Interviewer: The chemical problem here is a mixed surface: greasy patches sit right beside acidic and polar groups, and a small three-helix protein has to satisfy both. The target is the endoribonuclease YbeY from Mycoplasmatota.
Target sequence: MKVEFHNQTEENVTKVKTLIRGIFKTIEADKNMQVIFVSPDTIQEINRTYRDKDKVTDVISFPNDDEMDDSFGDIFICLDRAREQASEYGHSFEREVGFLSVHGYLHLIGYDHQTKEEEIEMFTKQEEILAKANLKREVVKWIFKKL
Starting binder sequence: SVKRMSEKETKFMLGLELRLARILLKKEGFSEEKIREAERIVEEEWRKNPPNPTTLEIVKLVLKVVELVRQ

Structure prediction before any mutation:
Amino acid sequence: MKVEFHNQTEENVTKVKTLIRGIFKTIEADKNMQVIFVSPDTIQEINRTYRDKDKVTDVISFPNDDEMDDSFGDIFICLDRAREQASEYGHSFEREVGFLSVHGYLHLIGYDHQTKEEEIEMFTKQEEILAKANLKREVVKWIFKKL
Amino acid sequence: SVKRMSEKETKFMLGLELRLARILLKKEGFSEEKIREAERIVEEEWRKNPPNPTTLEIVKLVLKVVELVRQ
């Protein structure tokens, strides 16, 4: 599966892009998606405008409902939040960004986690994708936070 | 930055504004006709006076076009 990247930060994202491309290379799909790296201020404004939550978050996903478009949609990732979460959960920054990209992708294709059954199905799929990319789930604490 | 956007960056950022506008207009309950009107306004503005926006500035441009079609 193809992933288009756009960096709206001042940091180098080469390693992160390589990791995300590697993850999605194992997924066969006719559509691509956009991954946009943004500052805390930018993702906070998106969160306020679209979700009525005036706070920084780690990832926001916007599914594309236009079936004529060759994109599943857009994923906004705040690398600063991902770095803080990786430190808090005890795994690498690259693993945290990799998880956020998979989580965002599953939302783009219609997964959700509003019920316990949906949560289990979604996390099972996330683990399958990450395992194929040699990304291990290292911290049980992180799993409980996302559940 | 005084850097002009490449053609690829322009296509990406225009596409981003169009997608974000559609999402917000749907959330606000606008008709498909109003959404298409907003998309035409965005495309014409990019043709006549191409902006050089950051992603944050795209969000502000979306809010501007939403207000224009609210009338």
What does the binder face?

Designer: On the target, Ile36, Phe62 and Phe76 offer greasy strand surface, with Tyr50 on a neighboring helix. Around them lie the acids Asp41, Glu45, Asp52 and Asp74, the basic Arg48, and a polar edge at Asn7, Gln8 and Thr9. The starting binder lays helix 1 along the greasy part and helix 3 beside the target's Thr42, Glu45 and Thr49. Everything here, structures and outcomes alike, is computed by a model that judges the interface; nothing is measured, and whether any of these designs binds is unknown.

Interviewer: Start with a quadruple mutant: valine 2 to aspartate, glutamate 17 to phenylalanine, leucine 20 to arginine, and threonine 55 to alanine. What does it do to affinity for the target?

Designer: It is predicted to raise it, so this mutant becomes the current lead. On helix 1, the old Glu17 touches nothing, while Phe17 rests against the target's Ile46, Tyr50 and Phe76. Arg20 keeps Leu20's contact with Tyr50 and Phe62, gives up Phe76, and adds a salt bridge to Asp74 plus side-chain hydrogen bonds to the backbone of Phe62 and Pro63. In the first loop, Asp2 hydrogen-bonds Ser39 and Thr42. On helix 3, Ala55 keeps only Gln8, losing Thr55's hydrogen bonds. The pose also shifts. Greasy cover from Phe17 plausibly helps, but the four mutations aren't separated.

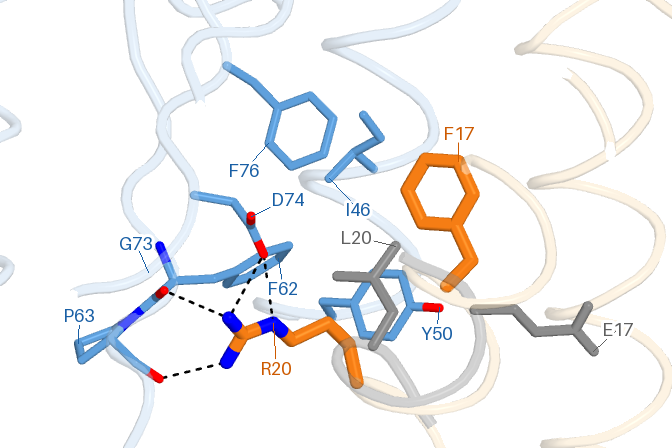
Leucine 20 to arginine and glutamate 17 to phenylalanine, old side chains gray and new ones orange, near the target's Tyr50, Phe62, Asp74 and Phe76 in blue. Each close-up shows one of several predicted models, with close polar atoms joined by dashes; some don't hold up in repeat predictions, and the text doesn't count them.

Interviewer: Assuming someone builds lysine 3 to serine, phenylalanine 12 to isoleucine, methionine 13 to serine and arginine 19 to histidine, does that mutant beat the current lead?

Designer: Probably not; it is predicted to fall far short, and the lead stays. In the lead, Lys3 hydrogen-bonds the backbone of the target's Asn7 and lies along Gln8 and Thr9. On helix 1, Phe12 covers His6, Gln34 and Ile36, Met13 covers Gln8 and Ile36, and Arg19 pairs with Asp74. The model can't settle where the mutant sits, so its new contacts can't be read. Shrinking side chains over a greasy patch is a likely cost, though no single mutation can be blamed.

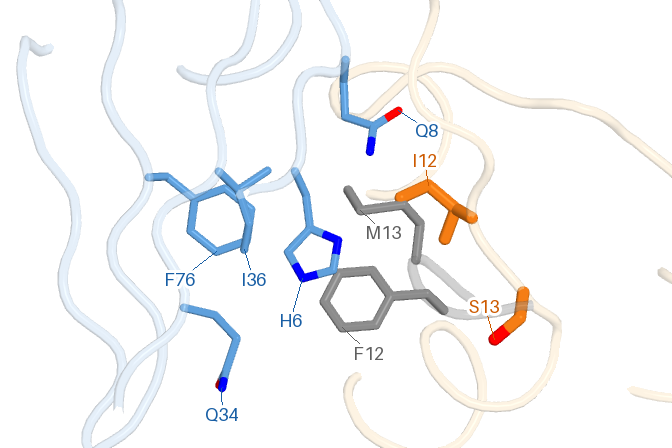
Phenylalanine 12 to isoleucine and methionine 13 to serine, laid onto the earlier design's pose, near the target's His6, Gln8, Gln34 and Ile36.

Interviewer: What happens to binding with arginine 20 to alanine and lysine 60 to alanine?

Designer: It likely goes down, so the lead is kept. Ala20 still lies near the target's Tyr50 and Phe62, but the salt bridge to Asp74 and the hydrogen bonds to the backbone of Phe62 and Pro63 are gone. On helix 3, Lys60 rests on Glu45, and Ala60 has only slight contact there. The likely reason is that alanine is too short and too neutral to answer the target's acids. The two losses come together.

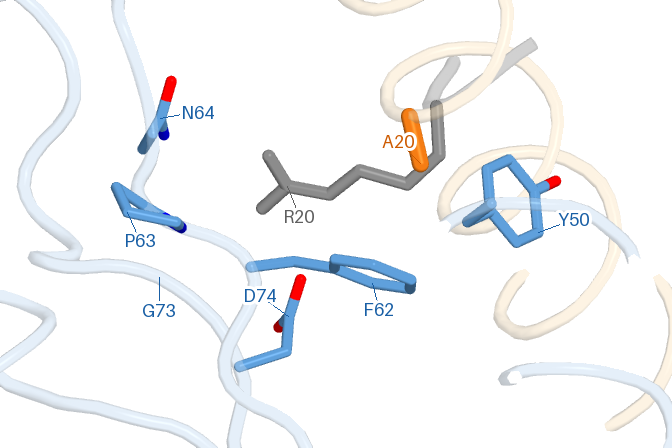
Arginine 20 to alanine, near the target's Tyr50, Phe62, Pro63 and Asp74.

Interviewer: Glutamate 28 to leucine, glutamate 32 to aspartate, leucine 63 to arginine: keep or toss, binding-wise?

Designer: Keep; binding is predicted to improve, and this mutant is the new current lead. Residues 28 and 32, on helices 1 and 2, touch nothing before or after. On helix 3, Leu63 sits on the target's Thr49, while Arg63 lies along both Arg48 and Thr49, despite the like charge of Arg48. Arg20 also gains a hydrogen bond to Asn64. Arginine's length and polarity may suit this polar patch better than leucine, but the set isn't split.

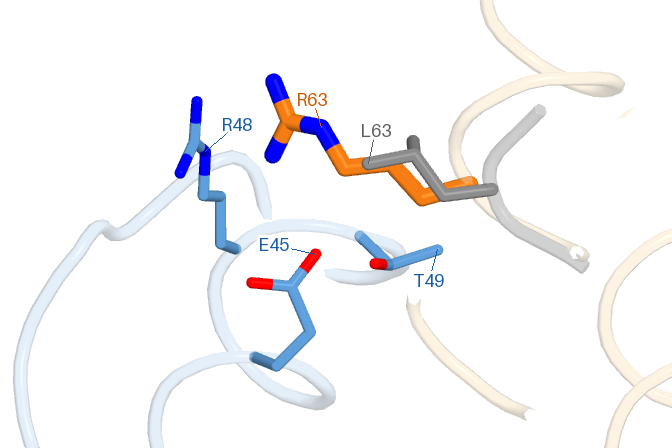
Leucine 63 to arginine, near the target's Glu45, Arg48 and Thr49.

Interviewer: And methionine 5 to arginine, methionine 13 to alanine, arginine 20 to methionine and leucine 24 to isoleucine? What does that do to affinity?

Designer: It is predicted to lower it by a wide margin; the lead stands. Arg5 in the loop and Ala13 on helix 1 both lose the target's Gln8, and Ala13 also loses Ile36. Met20 reaches Ile46 and Phe62 but drops every polar contact Arg20 makes, including Asp74. Ile24 keeps Tyr50 and adds Phe62. The pose shifts, and Asp2 loses its hydrogen bonds. The loosened grip around Gln8 probably matters, but four mutations share the result.

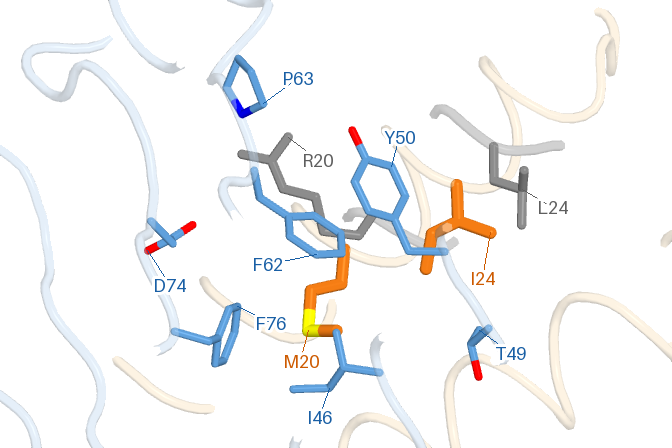
Arginine 20 to methionine and leucine 24 to isoleucine, near the target's Ile46, Tyr50, Phe62 and Asp74.

Interviewer: Suppose the mutant carries leucine 14 to phenylalanine, phenylalanine 17 to leucine and arginine 20 to methionine. Would it beat the lead?

Designer: Probably not; the model puts them about even, so the lead is unchanged. Residue 14 on helix 1 touches nothing either way. Leu17 loses the target's Ile46, Tyr50 and Phe76, but in a shifted pose Met20 covers all three along with Phe62. Arg20's polar contacts disappear, as do Asp2's. A likely reading is that greasy methionine makes up for what residue 17 gives up.

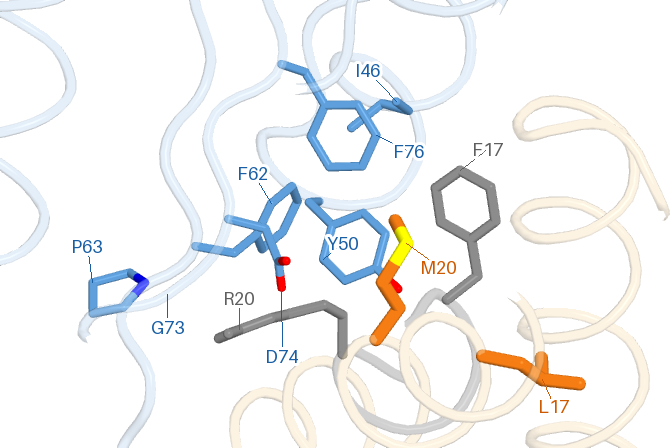
Arginine 20 to methionine and phenylalanine 17 to leucine, near the target's Ile46, Tyr50, Phe62, Asp74 and Phe76.

Interviewer: What happens to binding with proline 50 to glycine and leucine 68 to methionine?

Designer: It likely goes up, and this mutant takes over as the current lead. Yet neither residue, one in the loop before helix 3 and one on that helix, touches the target before or after. Arg20 even loses its salt bridge to Asp74 and its hydrogen bonds to Asn64 and the backbone of Phe62, keeping the one to Pro63's backbone. The contacts don't explain the gain.

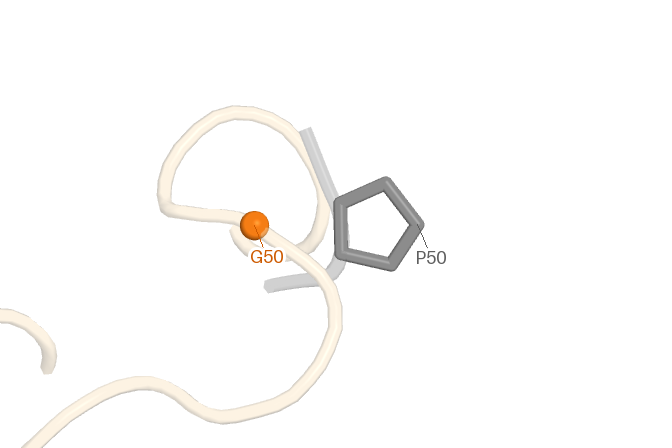
Proline 50 to glycine, with the old binder laid onto the new pose and no target residue close enough to be drawn.

Interviewer: Lysine 3 to arginine with arginine 70 to lysine: keep or toss?

Designer: Either; predicted binding is about the same, so the lead stays as it is. Arg3 repeats Lys3's hydrogen bonds to the target's Asn7 and Gln8 and its contact with Gln8 and Thr9, then adds Glu10. At the end of helix 3, Lys70 loses Arg70's salt bridge to Asp52. A positive charge is kept at both positions, which may be why little changes.

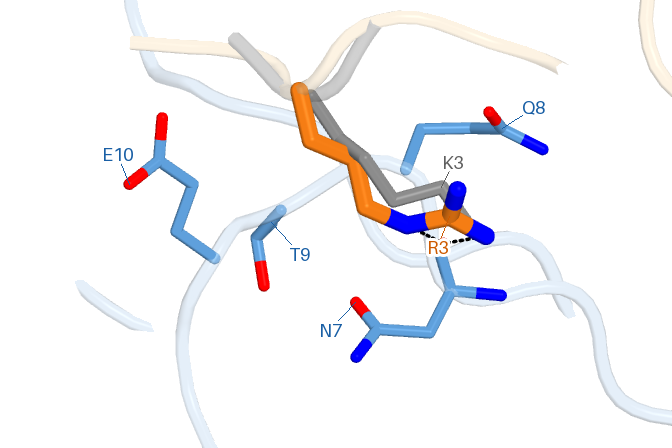
Lysine 3 to arginine, near the target's Asn7, Gln8, Thr9 and Glu10.

Interviewer: Tell me what arginine 19 to isoleucine, lysine 60 to isoleucine and arginine 63 to asparagine do to affinity.

Designer: They are predicted to lower it sharply, and the lead holds. Arg19 pairs with the target's Asp74; Ile19 touches nothing. Ile60 still rests on Glu45. Asn63 swaps Arg63's salt bridge with Glu45 for hydrogen bonds to Glu45 and Thr49, and loses contact with Arg48. Removing three positive charges beside an acidic surface is the likely cost, though the share of each is unknown.

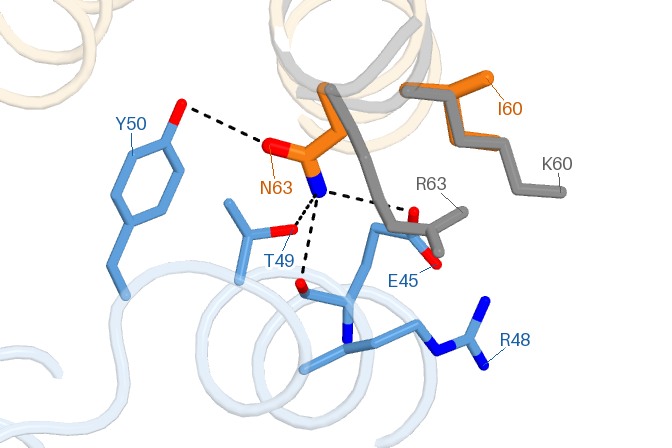
Arginine 63 to asparagine and lysine 60 to isoleucine, near the target's Glu45, Arg48 and Thr49.

Interviewer: Now a charge-preserving mutant: arginine 20 to lysine, lysine 60 to arginine, arginine 63 to lysine. Does it beat the lead?

Designer: Probably not; it is expected to fall far short, so the lead remains. Lys20 keeps the target's Tyr50, Phe62 and the hydrogen bond to Pro63's backbone. Arg60 stays on Glu45. Lys63 keeps the salt bridge to Glu45 and the contact with Thr49, losing only Arg48. Such small changes don't account for so large a drop.

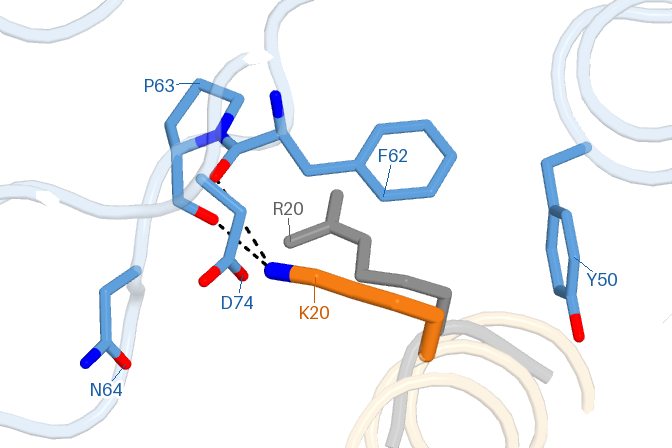
Arginine 20 to lysine, near the target's Tyr50, Phe62, Pro63 and Asp74.

Interviewer: What happens to binding with phenylalanine 17 to valine and alanine 21 to tryptophan?

Designer: It likely goes down, and far down; the lead is kept. Val17 keeps the backbone hydrogen bond to the target's Tyr50 but loses side-chain contact with Ile46, Tyr50 and Phe76. Trp21, also on helix 1, gains Thr49 and Tyr50, and Arg20 recovers its salt bridge to Asp74. Those gains don't rescue the mutant. Valine is probably too small to fill phenylalanine's place, but the tryptophan may share the blame.

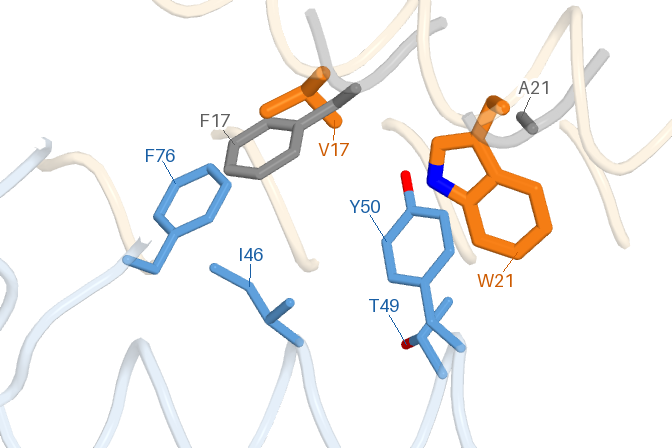
Phenylalanine 17 to valine and alanine 21 to tryptophan, near the target's Ile46, Thr49, Tyr50 and Phe76.

Interviewer: Aspartate 2 to leucine and phenylalanine 17 to leucine: keep or toss?

Designer: Either; predicted binding is about unchanged, and the lead stays. Leu2 loses Asp2's hydrogen bonds to the target's Ser39 and Thr42, only grazing Glu10 and Ser39. Leu17 keeps Tyr50 but not Ile46 or Phe76. Meanwhile Phe12 gains Gln34 and Ile36. Leucine probably keeps enough greasy bulk at 17 to get by.

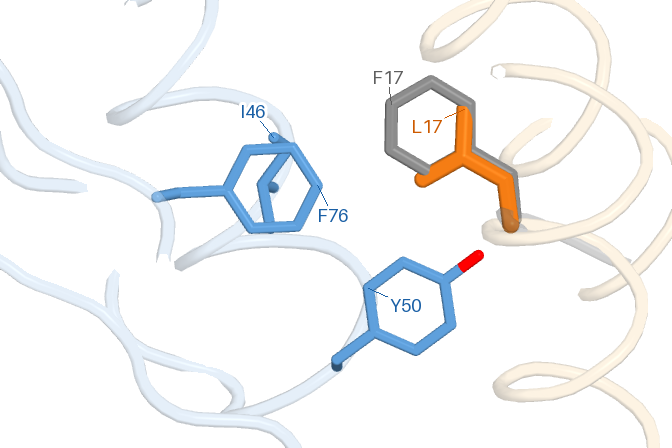
Phenylalanine 17 to leucine, near the target's Ile46, Tyr50 and Phe76.

Interviewer: What do lysine 3 to asparagine and arginine 63 to glutamate do to affinity?

Designer: They are predicted to lower it greatly, leaving the lead in place. Asn3 trades the hydrogen bond to Asn7's backbone for one to Thr9's, and still lies on the target's Gln8 and Thr9. Glu63 pairs with Arg48 but now sits near Glu45, like charge against like. That repulsion is a plausible cause, though Asn3 isn't cleared.

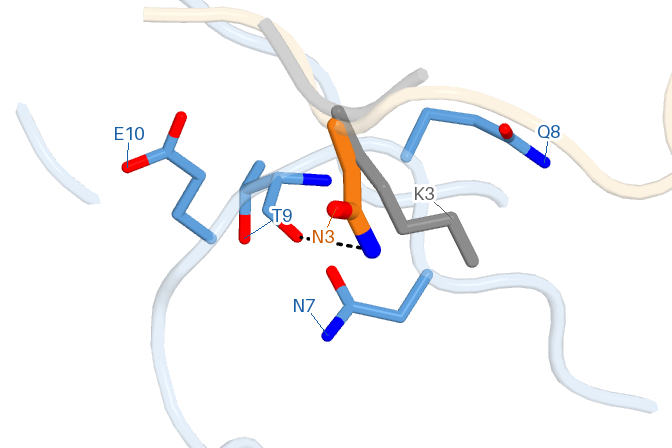
Lysine 3 to asparagine, near the target's Asn7, Gln8, Thr9 and Glu10.

Interviewer: If leucine 16 becomes lysine, isoleucine 23 arginine and valine 59 arginine, does the mutant beat the lead?

Designer: Probably not; it is predicted to be far weaker, so the lead stands. In the lead, Leu16 on helix 1 lies against the target's Asp74 and Phe76, Ile23 only brushes Asp65, and Val59 on helix 3 covers Glu45 and Ile46. The model finds no reliable placement for the mutant. Setting charges against greasy Phe76 and Ile46 is a likely penalty, shared among three mutations.

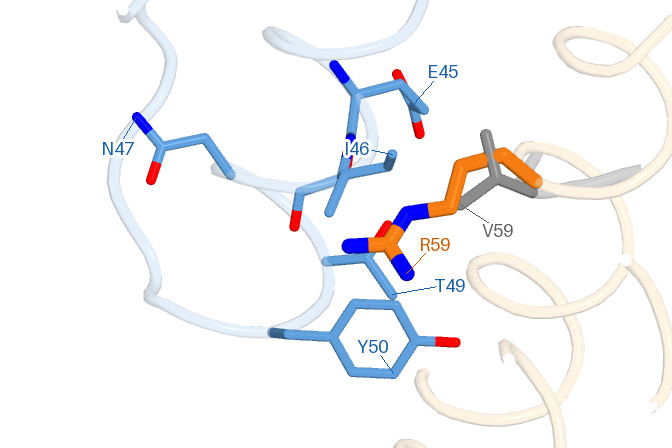
Valine 59 to arginine, laid onto the earlier design's pose, near the target's Glu45, Ile46, Thr49 and Tyr50.

Interviewer: What happens to binding with phenylalanine 12 to leucine, leucine 16 to valine and alanine 55 to leucine?

Designer: It likely drops a long way, and the lead is unchanged. Leu12 has only slight contact with the target's His6 and Gln34, where Phe12 rests firmly on His6. Val16 trades Phe76 for Phe62 and keeps Asp74. Leu55 keeps Gln8 and adds Thr42. Smaller side chains at 12 and 16 may fill the surface less well, but a bulkier residue 55 could also contribute.

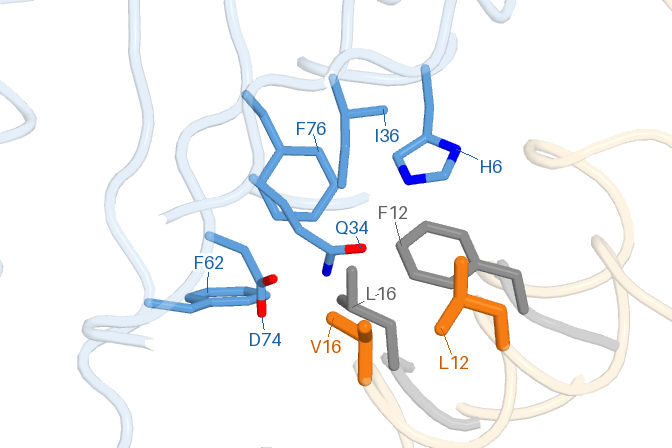
Leucine 16 to valine and phenylalanine 12 to leucine, near the target's His6, Gln34, Phe62, Asp74 and Phe76.

Interviewer: Arginine 19 to phenylalanine and leucine 56 to arginine: keep or toss?

Designer: Toss; binding is predicted to worsen severely, and the lead stays. Arg19 holds the salt bridge to the target's Asp74, and Leu56 on helix 3 lies on Asp41, Thr42 and Glu45. The mutant's placement is too uncertain to read. Phenylalanine can't pair with Asp74, a likely loss, but the effect of Arg56 isn't isolated.

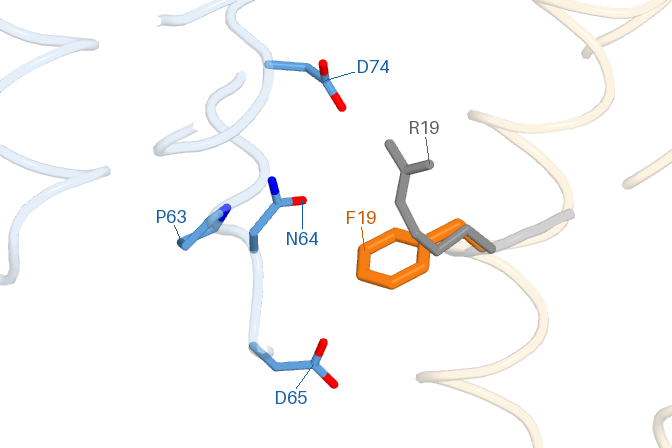
Arginine 19 to phenylalanine, laid onto the earlier design's pose, near the target's Pro63, Asn64, Asp65 and Asp74.

Interviewer: And phenylalanine 12 to tyrosine, phenylalanine 17 to proline, arginine 20 to leucine?

Designer: That mutant is predicted to bind far worse, so the lead is retained. Tyr12 keeps the target's His6 and gains Gln34 and Ile36. Leu20 keeps Tyr50 and Phe62 but loses the hydrogen bond to Pro63's backbone. Pro17 touches nothing, and the pose shifts. Proline tends to break helices, so it is a likely culprit in the middle of helix 1, though not a proven one.

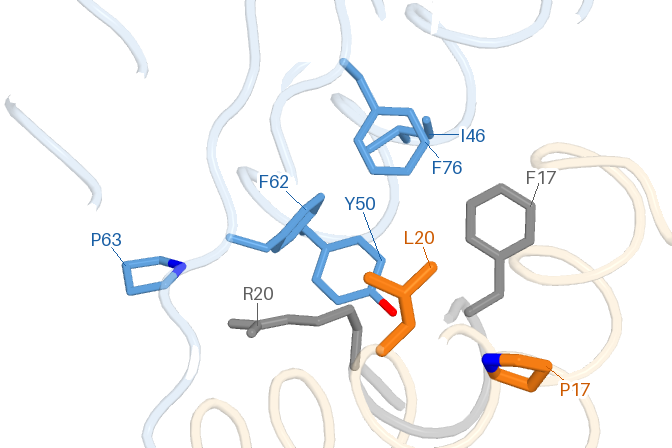
Arginine 20 to leucine and phenylalanine 17 to proline, near the target's Ile46, Tyr50, Phe62 and Phe76.

Interviewer: Which design finishes on top?

Designer: The one with glycine 50 and methionine 68, which also carries the mutations from the two earlier leads. It is predicted to be far better than the start.
Final binder sequence: SDKRMSEKETKFMLGLFLRRARILLKKLGFSDEKIREAERIVEEEWRKNGPNPTALEIVKLVRKVVEMVRQ

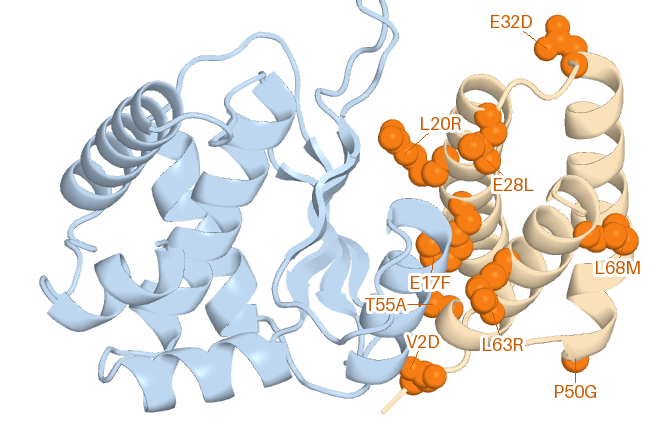
The whole final complex, target pale blue and binder pale orange, with the side chains that differ from the start as orange spheres.

Interviewer: So what does this target want from a binder?

Designer: The predictions favor a greasy face on helix 1. Position 17 wants phenylalanine against the target's Ile46, Tyr50 and Phe76; leucine gets by in two mixed mutants, while those with valine or proline fall far behind. Phenylalanine 12, methionine 13 and leucine 16 are best left alone, since every mutant that changes them does much worse, always with other mutations present.

Positive charge belongs beside the acids. Arginine 19 faces Asp74, and all three mutants that replace it lose badly. Arginine 63 lies by Glu45, Arg48 and Thr49; mutants with lysine, asparagine or glutamate there all drop sharply. Lysine 60 rests on Glu45, and no mutant that changes it improves. Arginine 20 is a sound choice but less clear-cut, because methionine breaks even in one mutant and fails in another. At position 3, lysine or arginine serves the polar edge.

On helix 3, the predictions favor small alanine at 55 and greasy leucine 56 and valine 59. What to avoid is charge placed on greasy contacts, acid near Glu45, and proline within helix 1. Most of these mutations travel in groups, so treat each lesson as a lead to test singly.